Substitutions in a minibinder against a Pseudoclavibacter histidine kinase

A binder for this site must cover a surface where charged and polar side chains are interspersed with hydrophobic ones, and replace the hydrogen bonds lost when water is displaced. The target is a histidine kinase from an unclassified Pseudoclavibacter, possibly a single domain of it. All structures and binding effects are computed and would need experimental confirmation.

Target sequence: MLDAPQRDSEPLSALEEVLGTAVSEMVSAALEYAPQVDEVLIYFSNENGTRTADVAYVQNGTLLTKDHVEAPDTSSAMKRALLKFIVSQVGRIQASVDSAHPIPTAGRIRYAVATRSVDMDLTPTPELTDYQVSPSDKFQEWLQQVAP

Starting binder, 94 residues: MVSWDENLTPKQRELAERIVEVFKEVIADAEKYDITVRVYPNDKDLVEIKMVKRGGPDVFIVVVDPEQNDIIIYGARGEGKDEFKRKVYKVMSQ

Structure prediction before any mutation:
């Protein structure tokens, strides 16, 4: 069995591979936007047929929005390009999940640059109560929980 | 009742006004909704228009980028959601 990997017998391993790739791409895009940061924080929502995303950063020990982080280009066009790219990676994850597996409805990804470590929390549980709570409210909730 | 964020730019306010007017045209009981317009949290270039029906459960949320003419979020629960979505897209296409 030297040349026959068991990827067909390990469907969770295949999903983990797509997930790892998608998250790596999200983090890379967030670092292209703000290259000189300590941490990247990525939130996505995938609920009620709509996908959204947002990012924040820790820079010199301070939690900052994408508007306030020191970055080469914080224009509307660059922010939209970043978030559209992250949303596209959520779509990649969604396409890899069959109907028998929980679909991630929210994700919270934290990447520490110094240690190259990723912490991710994905949930299949709806959080927005049919948009009575907005995705930005959930993002702000998370930022308040992780802020120093 | 419509509540307007003091920090909206003129362009954000003008676009939000058009979207609110479309809501009032499309949604038969629009008068039963409280409408809040604010700069989107964590993105100063976006504007959020949220319509919440008093007594629940119906709600509409629209987040748009006036500079890129993009709809970032459309979420809705309530009658008229498909027609309102089409009309918002029409507004964004100028």
């Amino acid at each position: 069995m030297l040349d026959a990997p068991q990827r067909d017998s390990e469907p969770l391993s295949a999903l983990e591979e797509v997930l790892g790739t998608a998250v790596s791409e999200m983090v890379s895009a967030a670092l292209e936007y703000a290259p000189q940061v300590d941490e990247v924080l990525i939130y996505f929502s995938n609920e009620n047929g709509t996908r959204t995303a947002d990012v924040a950063y820790v820079q010199n020990g301070t939690l900052l929005t994408k508007d306030h982080v020191e970055a080469p280009d914080t224009s509307s066009a660059m922010k939209r390009a970043l978030l559209k790219f992250i949303v596209s990676q959520v779509g990649r994850i969604q396409a890899s999940v069959d109907s028998a597996h929980p679909i991630p409805t929210a994700g919270r990804i934290r990447y520490a640059v110094a240690t190259r470590s990723v912490d991710m929390d994905l949930t299949p549980t709806p959080e927005l109560t049919d948009y009575q709570v907005s995705p930005s409210d959930k993002f702000q909730e998370w930022l308040q929980q992780v802020a120093p | 009742m419509v509540s307007w964020d003091e920090n909206l730019t003129p362009k954000q306010r003008e676009l939000a006004e058009r979207i609110v007017e479309v809501f009032k045209e499309v949604i038969a009981d629009a008068e039963k909704y409280d409408i809040t317009v604010r700069v989107y949290p964590n993105d100063k270039d976006l504007v959020e228009i949220k319509m919440v029906k008093r007594g629940g459960p119906d709600v509409f949320i629209v987040v748009v980028d006036p500079e890129q003419n993009d709809i970032i979020i459309y979420g809705a629960r309530g009658e008229g959601k498909d027609e309102f979505k089409r009309k918002v897209y029409k507004v964004m296409s100028q």

Each mutant is made from the best design so far and compared with it. Residues belong to the binder unless assigned to the target.

The first mutant, T36V/Y89E, alters a strand residue and a helix residue, neither in steady contact with the target. For this binder, the pair is predicted to hinder binding and is dropped. The new residues also lack steady contacts, so the interface offers no explanation.

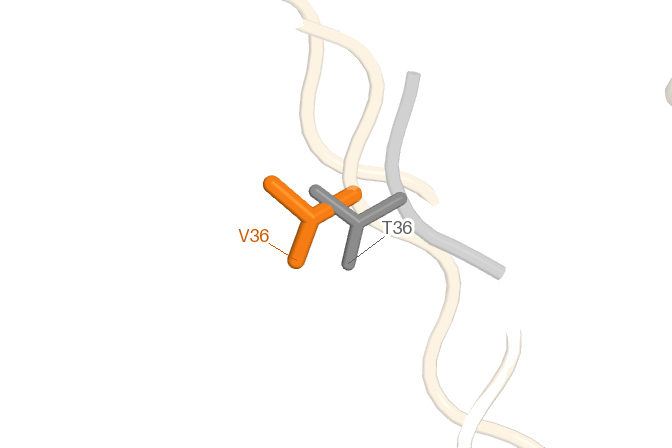
T36V, with no target residue near enough to draw; close-ups show old side chains in gray, new ones in orange and target residues in blue. Only one of the repeated predictions is pictured each time, with dashes for its possible hydrogen bonds; the discussion ignores those that don't recur across predictions.

In N42M/K50M, loop residue N42 rests against target T65, F139 and Q140 and hydrogen-bonds to target K66 and Q140, while strand residue K50 bonds to the backbone of target Q132. Judged against the starting design, the pair confers improved predicted binding and is carried forward. The binder shifts, placing M42 against target D54, F139 and Q140 and M50 against target S134. Y40 gains a hydrogen bond to target D54, and R38 and E48 to target S136, although D43 loses its salt bridge to target K66. Flexible, nonpolar methionine may cover these surfaces at a lower desolvation cost, but neither substitution is tested alone.

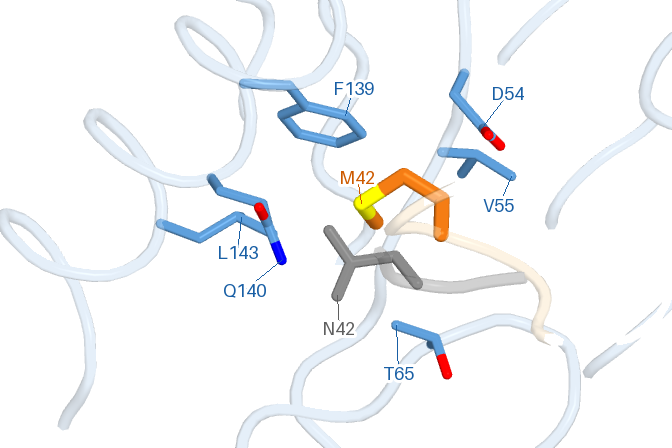
N42M with target D54, T65, F139, Q140 and L143.

E48R/V52N replaces strand residues that hydrogen-bond to target S136 and contact target Y131, respectively. The sequence containing them is predicted to bind far more loosely and is discarded. No reliable bound arrangement emerges. Reversing a charge and putting an amide beside an aromatic ring could each contribute.

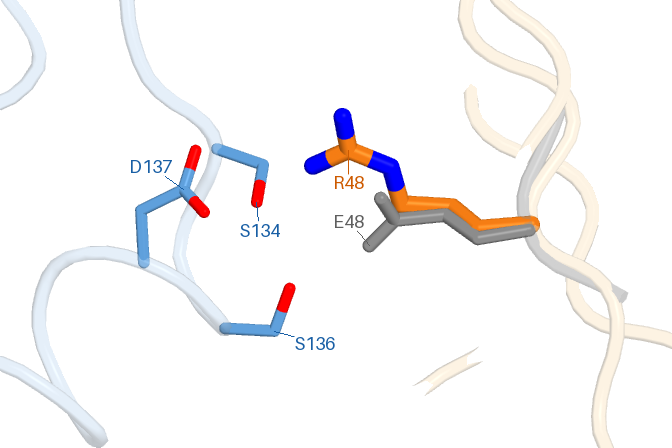
E48R overlaid on the earlier pose, with target S134, S136 and D137.

E48T/Q68Y changes the same glutamate and a loop glutamine that grazes target S76, A77 and R80. Adding the pair should make binding much weaker, and it is not kept. Its placement is uncertain. Threonine may be too short to reach target S136, or tyrosine too bulky for the loop.

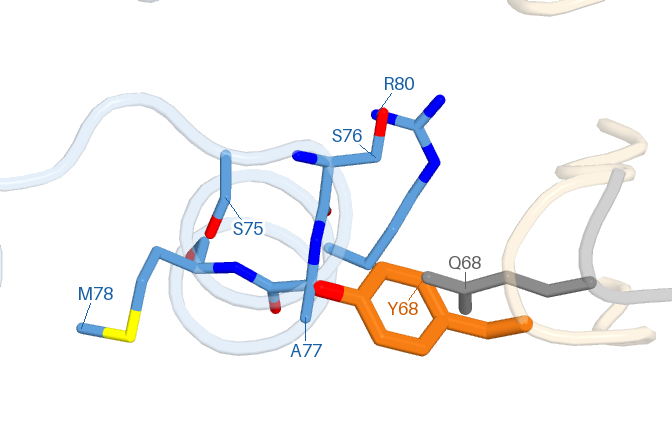
Q68Y overlaid on the earlier pose, with target S75, S76, A77 and R80.

In Y40I/I71A, loop residue Y40 bonds to target D54 and lies against target S136, while strand residue I71 only brushes target K84. The double substitution enhances predicted affinity and joins N42M/K50M in the best design so far. The binder moves again, leaving I40 in light contact with target S136 and Q140, while the A71 backbone hydrogen-bonds to target R80. The M42 backbone now bonds to target Q140 and D43 to target T65, though R38 loses its bond to target S136. Smaller side chains may let the binder settle into this arrangement, but their separate contributions are unknown.

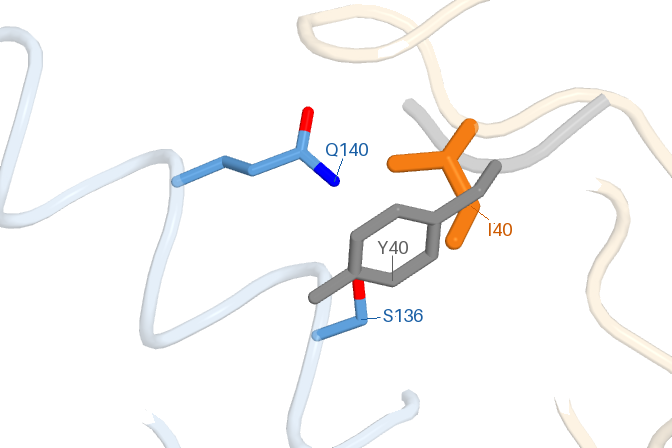
Y40I in the new pose, with target S136 and Q140.

A76P/Y89E alters a strand alanine that grazes target T50 and a tyrosine that now rests on target R80. For this binder, the pair is expected to hinder binding severely and is dropped. P76 brushes target G49 and T50, and E89 has no steady partner. V59 gains contacts with target N48 and T50, but D43 leaves target T65 and M42 leaves target L143. Proline lacks a backbone NH and may distort the strand, while glutamate evidently does not replace the ring against the target's arginine.

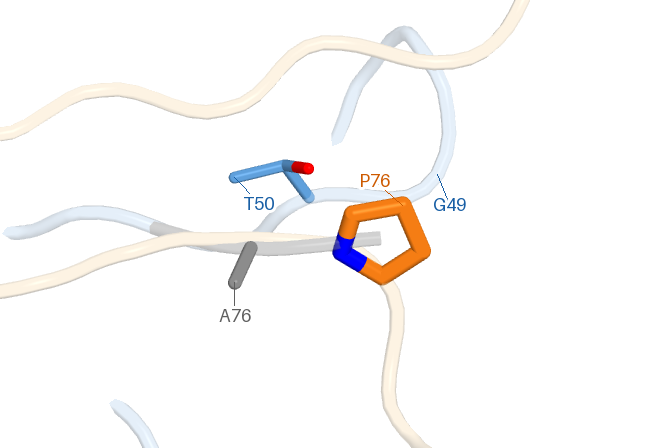
A76P in the new pose, with target G49 and T50.

Y74E/A76P combines that proline with replacement of a strand tyrosine that hydrogen-bonds to target K66 and lies against target L83. Judged against the best design so far, it confers greatly diminished predicted binding and is rejected. E74 contacts target T52 instead, and the M42 and D43 bonds to target Q140 and T65 disappear. Glutamate probably cannot supply both the nonpolar surface and the reach of tyrosine.

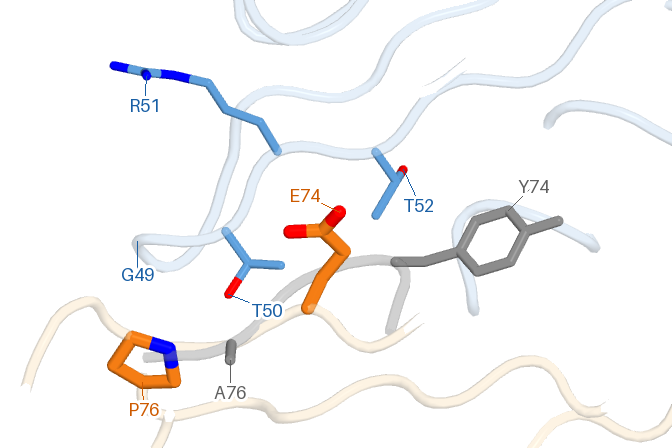
Y74E/A76P in the new pose, with target G49, T50, R51 and T52.

Y33E/Y89E replaces a strand tyrosine with no steady target contact and the tyrosine on target R80. The resulting sequence is predicted to bind far more loosely and is set aside. Neither glutamate engages the target, and the shifted binder loses the R38 bond to target S134 and the M42 contacts with target Q140, while D43 regains a salt bridge to target K66. Losing two aromatic rings may disturb the binder's fold as well as its interface.

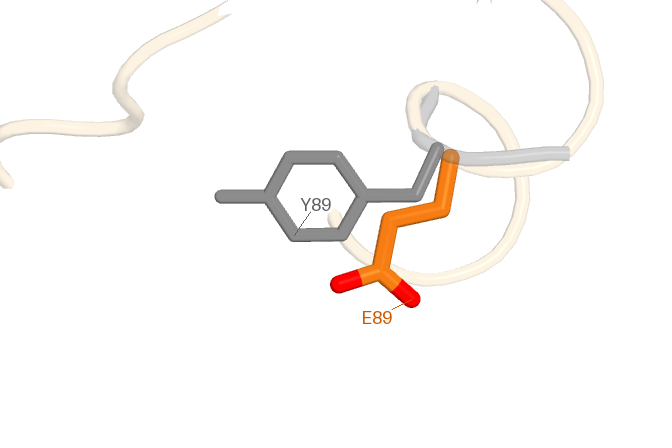
Y89E in the new pose, with no target residue near enough to draw.

In Q68S/Y74E, Q68 now hydrogen-bonds to the target loop at T74 and S76, and Y74 spans target K66 and L83. Adding these substitutions should make binding much weaker, so neither is retained. The model finds no dependable pose. Serine may fall short of the glutamine's partners, compounding the loss of the ring.

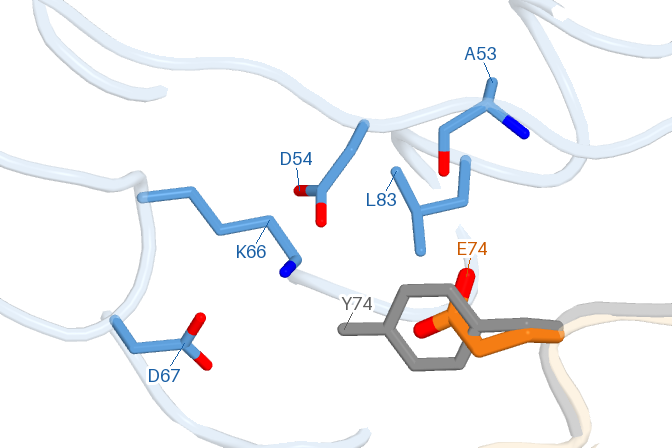
Y74E overlaid on the earlier pose, with target A53, D54, K66, D67 and L83.

Y33E/Y74E again removes the noncontacting tyrosine and the one between target K66 and L83. The pair sharply reduces predicted affinity and is discarded. E33 stays unengaged, while E74 touches target V87 and forms a backbone bond with target R51 in a shifted pose. M42 separates from target Q140, suggesting that the new contacts come at the expense of established ones.

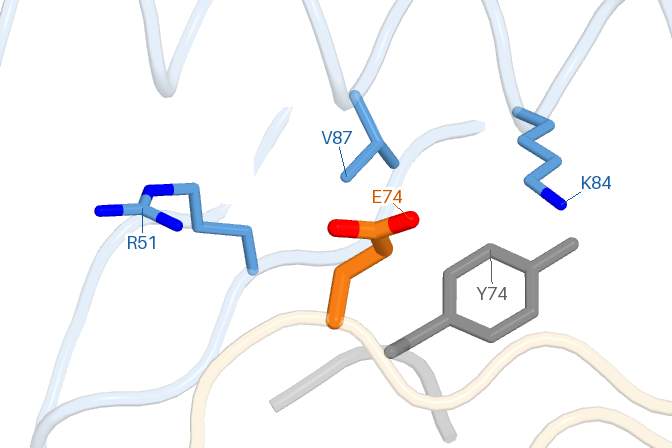
Y74E in the new pose, with target R51, K84 and V87.

A76P/K81F changes the alanine near target T50 and a helix lysine with no steady target partner. For this binder, the pair is computed to hinder binding and is dropped. P76 only grazes target G49 and T50, and F81 adds no steady contact. V59 again engages target N48 and T50 while hydrogen bonds from M42 to target Q140 and D45 to target H68 are lost.

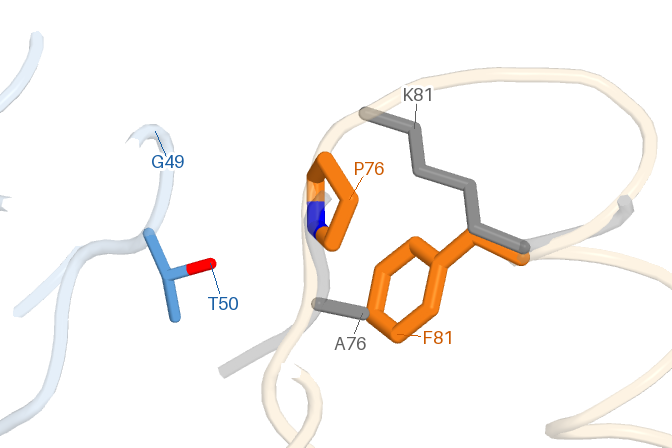
A76P/K81F in the new pose, with target G49 and T50.

R18K/A76P pairs the same substitution near target T50 with a conservative change at a noncontacting helix position. Judged against the best design so far, it confers diminished predicted binding and is not adopted. K18 remains unengaged, and the same V59 gains and M42 and D45 losses recur. Since every A76P mutant gains these V59 contacts and loses some in the loop around position 42, proline is the likely cause.

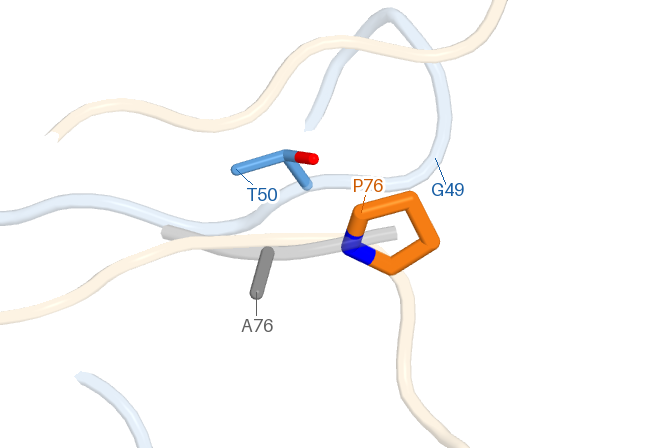
A76P in the new pose, with target G49 and T50.

Y74E/R77Y replaces the tyrosine contacting target K66 and L83 and a strand arginine bonded to the backbone of target N48. This sequence is predicted to bind far more loosely and is rejected. No credible complex results. Large losses with every partner substitution implicate Y74E, although it is never isolated.

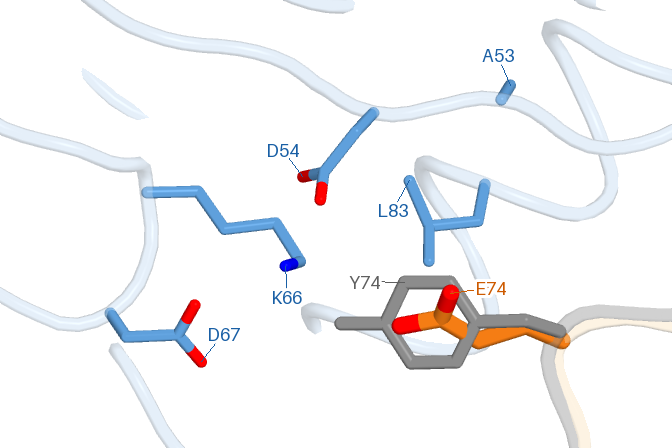
Y74E overlaid on the earlier pose, with target A53, D54, K66, D67 and L83.

In M42R/E48G, M42 lies against target Q140 and L143, and E48 now bonds to target S134. Adding the pair should make binding much weaker, and it is not kept. The binder has no well-defined position. Arginine brings charge to a partly hydrophobic patch, and glycine removes a hydrogen-bonding side chain and may loosen the strand.

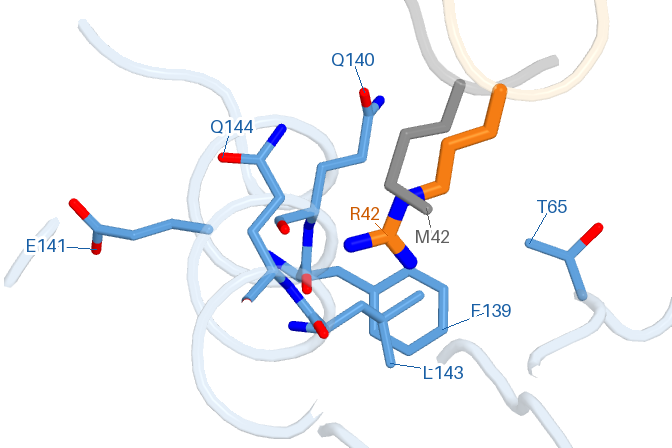
M42R overlaid on the earlier pose, with target T65, F139, Q140, L143 and Q144.

D43E/A76G lengthens a loop aspartate bonded to target T65 and H68 and trims the alanine near target T50. The double substitution reduces predicted affinity and is dropped. In the shifted complex, E43 merely brushes target S76, G76 grazes target E25, and M42 leaves target Q140 and L143. Preserving charge may be insufficient when side-chain length and backbone flexibility change.

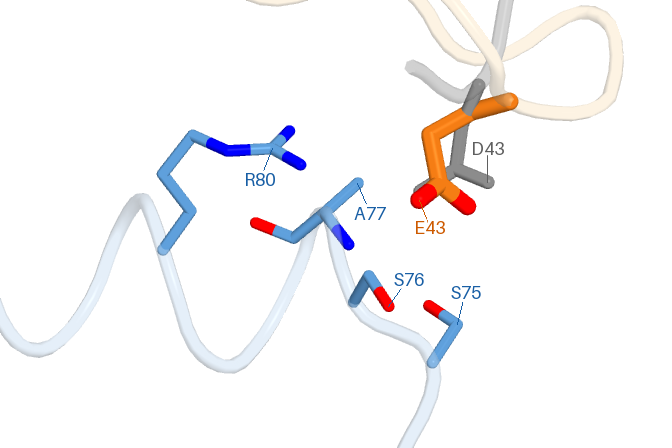
D43E in the new pose, with target S75, S76, A77 and R80.

D43P/A71I replaces the aspartate bonded to target T65 and H68 and restores isoleucine where the backbone bonds to target R80. For this binder, the pair is expected to hinder binding severely and is discarded. No pose can be assigned with confidence. Proline cannot make the aspartate's hydrogen bonds, and isoleucine may crowd the strand's approach.

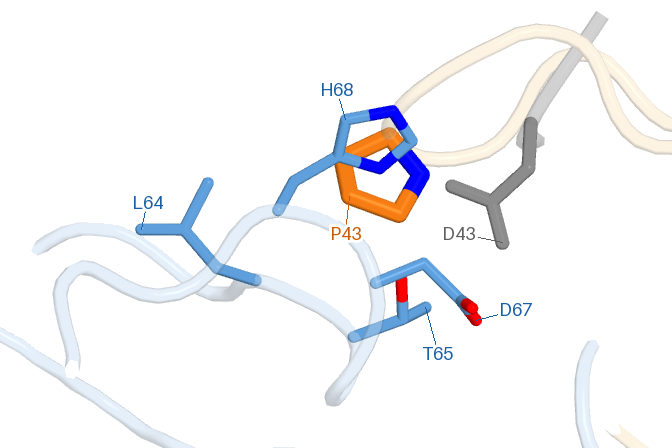
D43P overlaid on the earlier pose, with target L64, T65, D67 and H68.

R38V/Y89R removes a strand arginine that bonds to target S134 and salt-bridges target D137, along with the tyrosine on target R80. Judged against the best design so far, it confers greatly diminished predicted binding and is rejected. The bound arrangement is unresolved. Valine cannot form the salt bridge, and R89 may repel target R80.

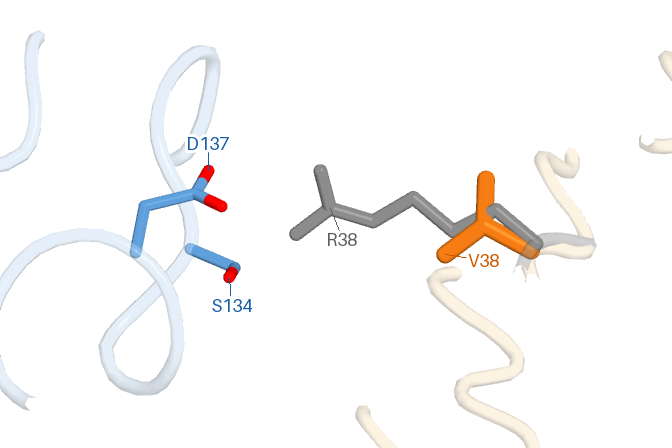
R38V overlaid on the earlier pose, with target S134 and D137.

The best design overall carries Y40I/N42M/K50M/I71A. Its interface is modelled with confidence, and it is predicted to bind far better than the starting design.

Final sequence: MVSWDENLTPKQRELAERIVEVFKEVIADAEKYDITVRVIPMDKDLVEIMMVKRGGPDVFIVVVDPEQNDAIIYGARGEGKDEFKRKVYKVMSQ

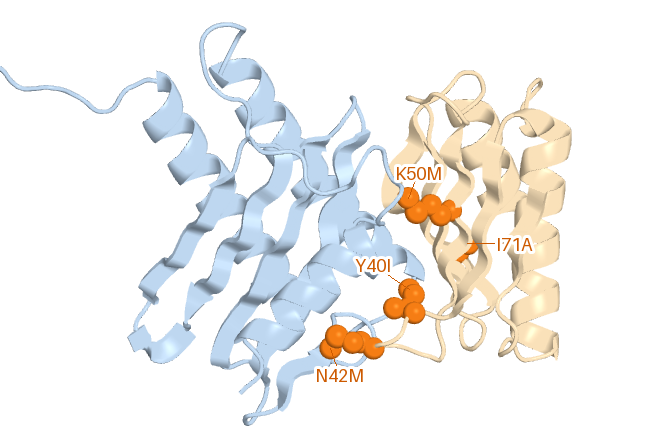
The final complex, with the target in pale blue, the binder in pale orange and the substituted side chains as orange spheres.

The predictions favor nonpolar side chains at M42, against target Q140 and L143, and at M50, V52, V59 and I61 around target Y131. They favor isoleucine at 40 together with a small residue at 71, whose backbone meets target R80, and tyrosines at 74, between target K66 and L83, and at 89, against target R80. Polar contacts surround these: R38 with target D137, E48 with target S134, D43 with target T65 and H68, Q68 with target T74 and S76, R77 with target N48, and D65 and D70 with target K79 and R80. With the caveat that all substitutions come in pairs, the predictions disfavor glutamate at 74 or 89, proline or glycine at 76, arginine at 42 or 89, and the tested replacements of R38, D43, E48 and Q68.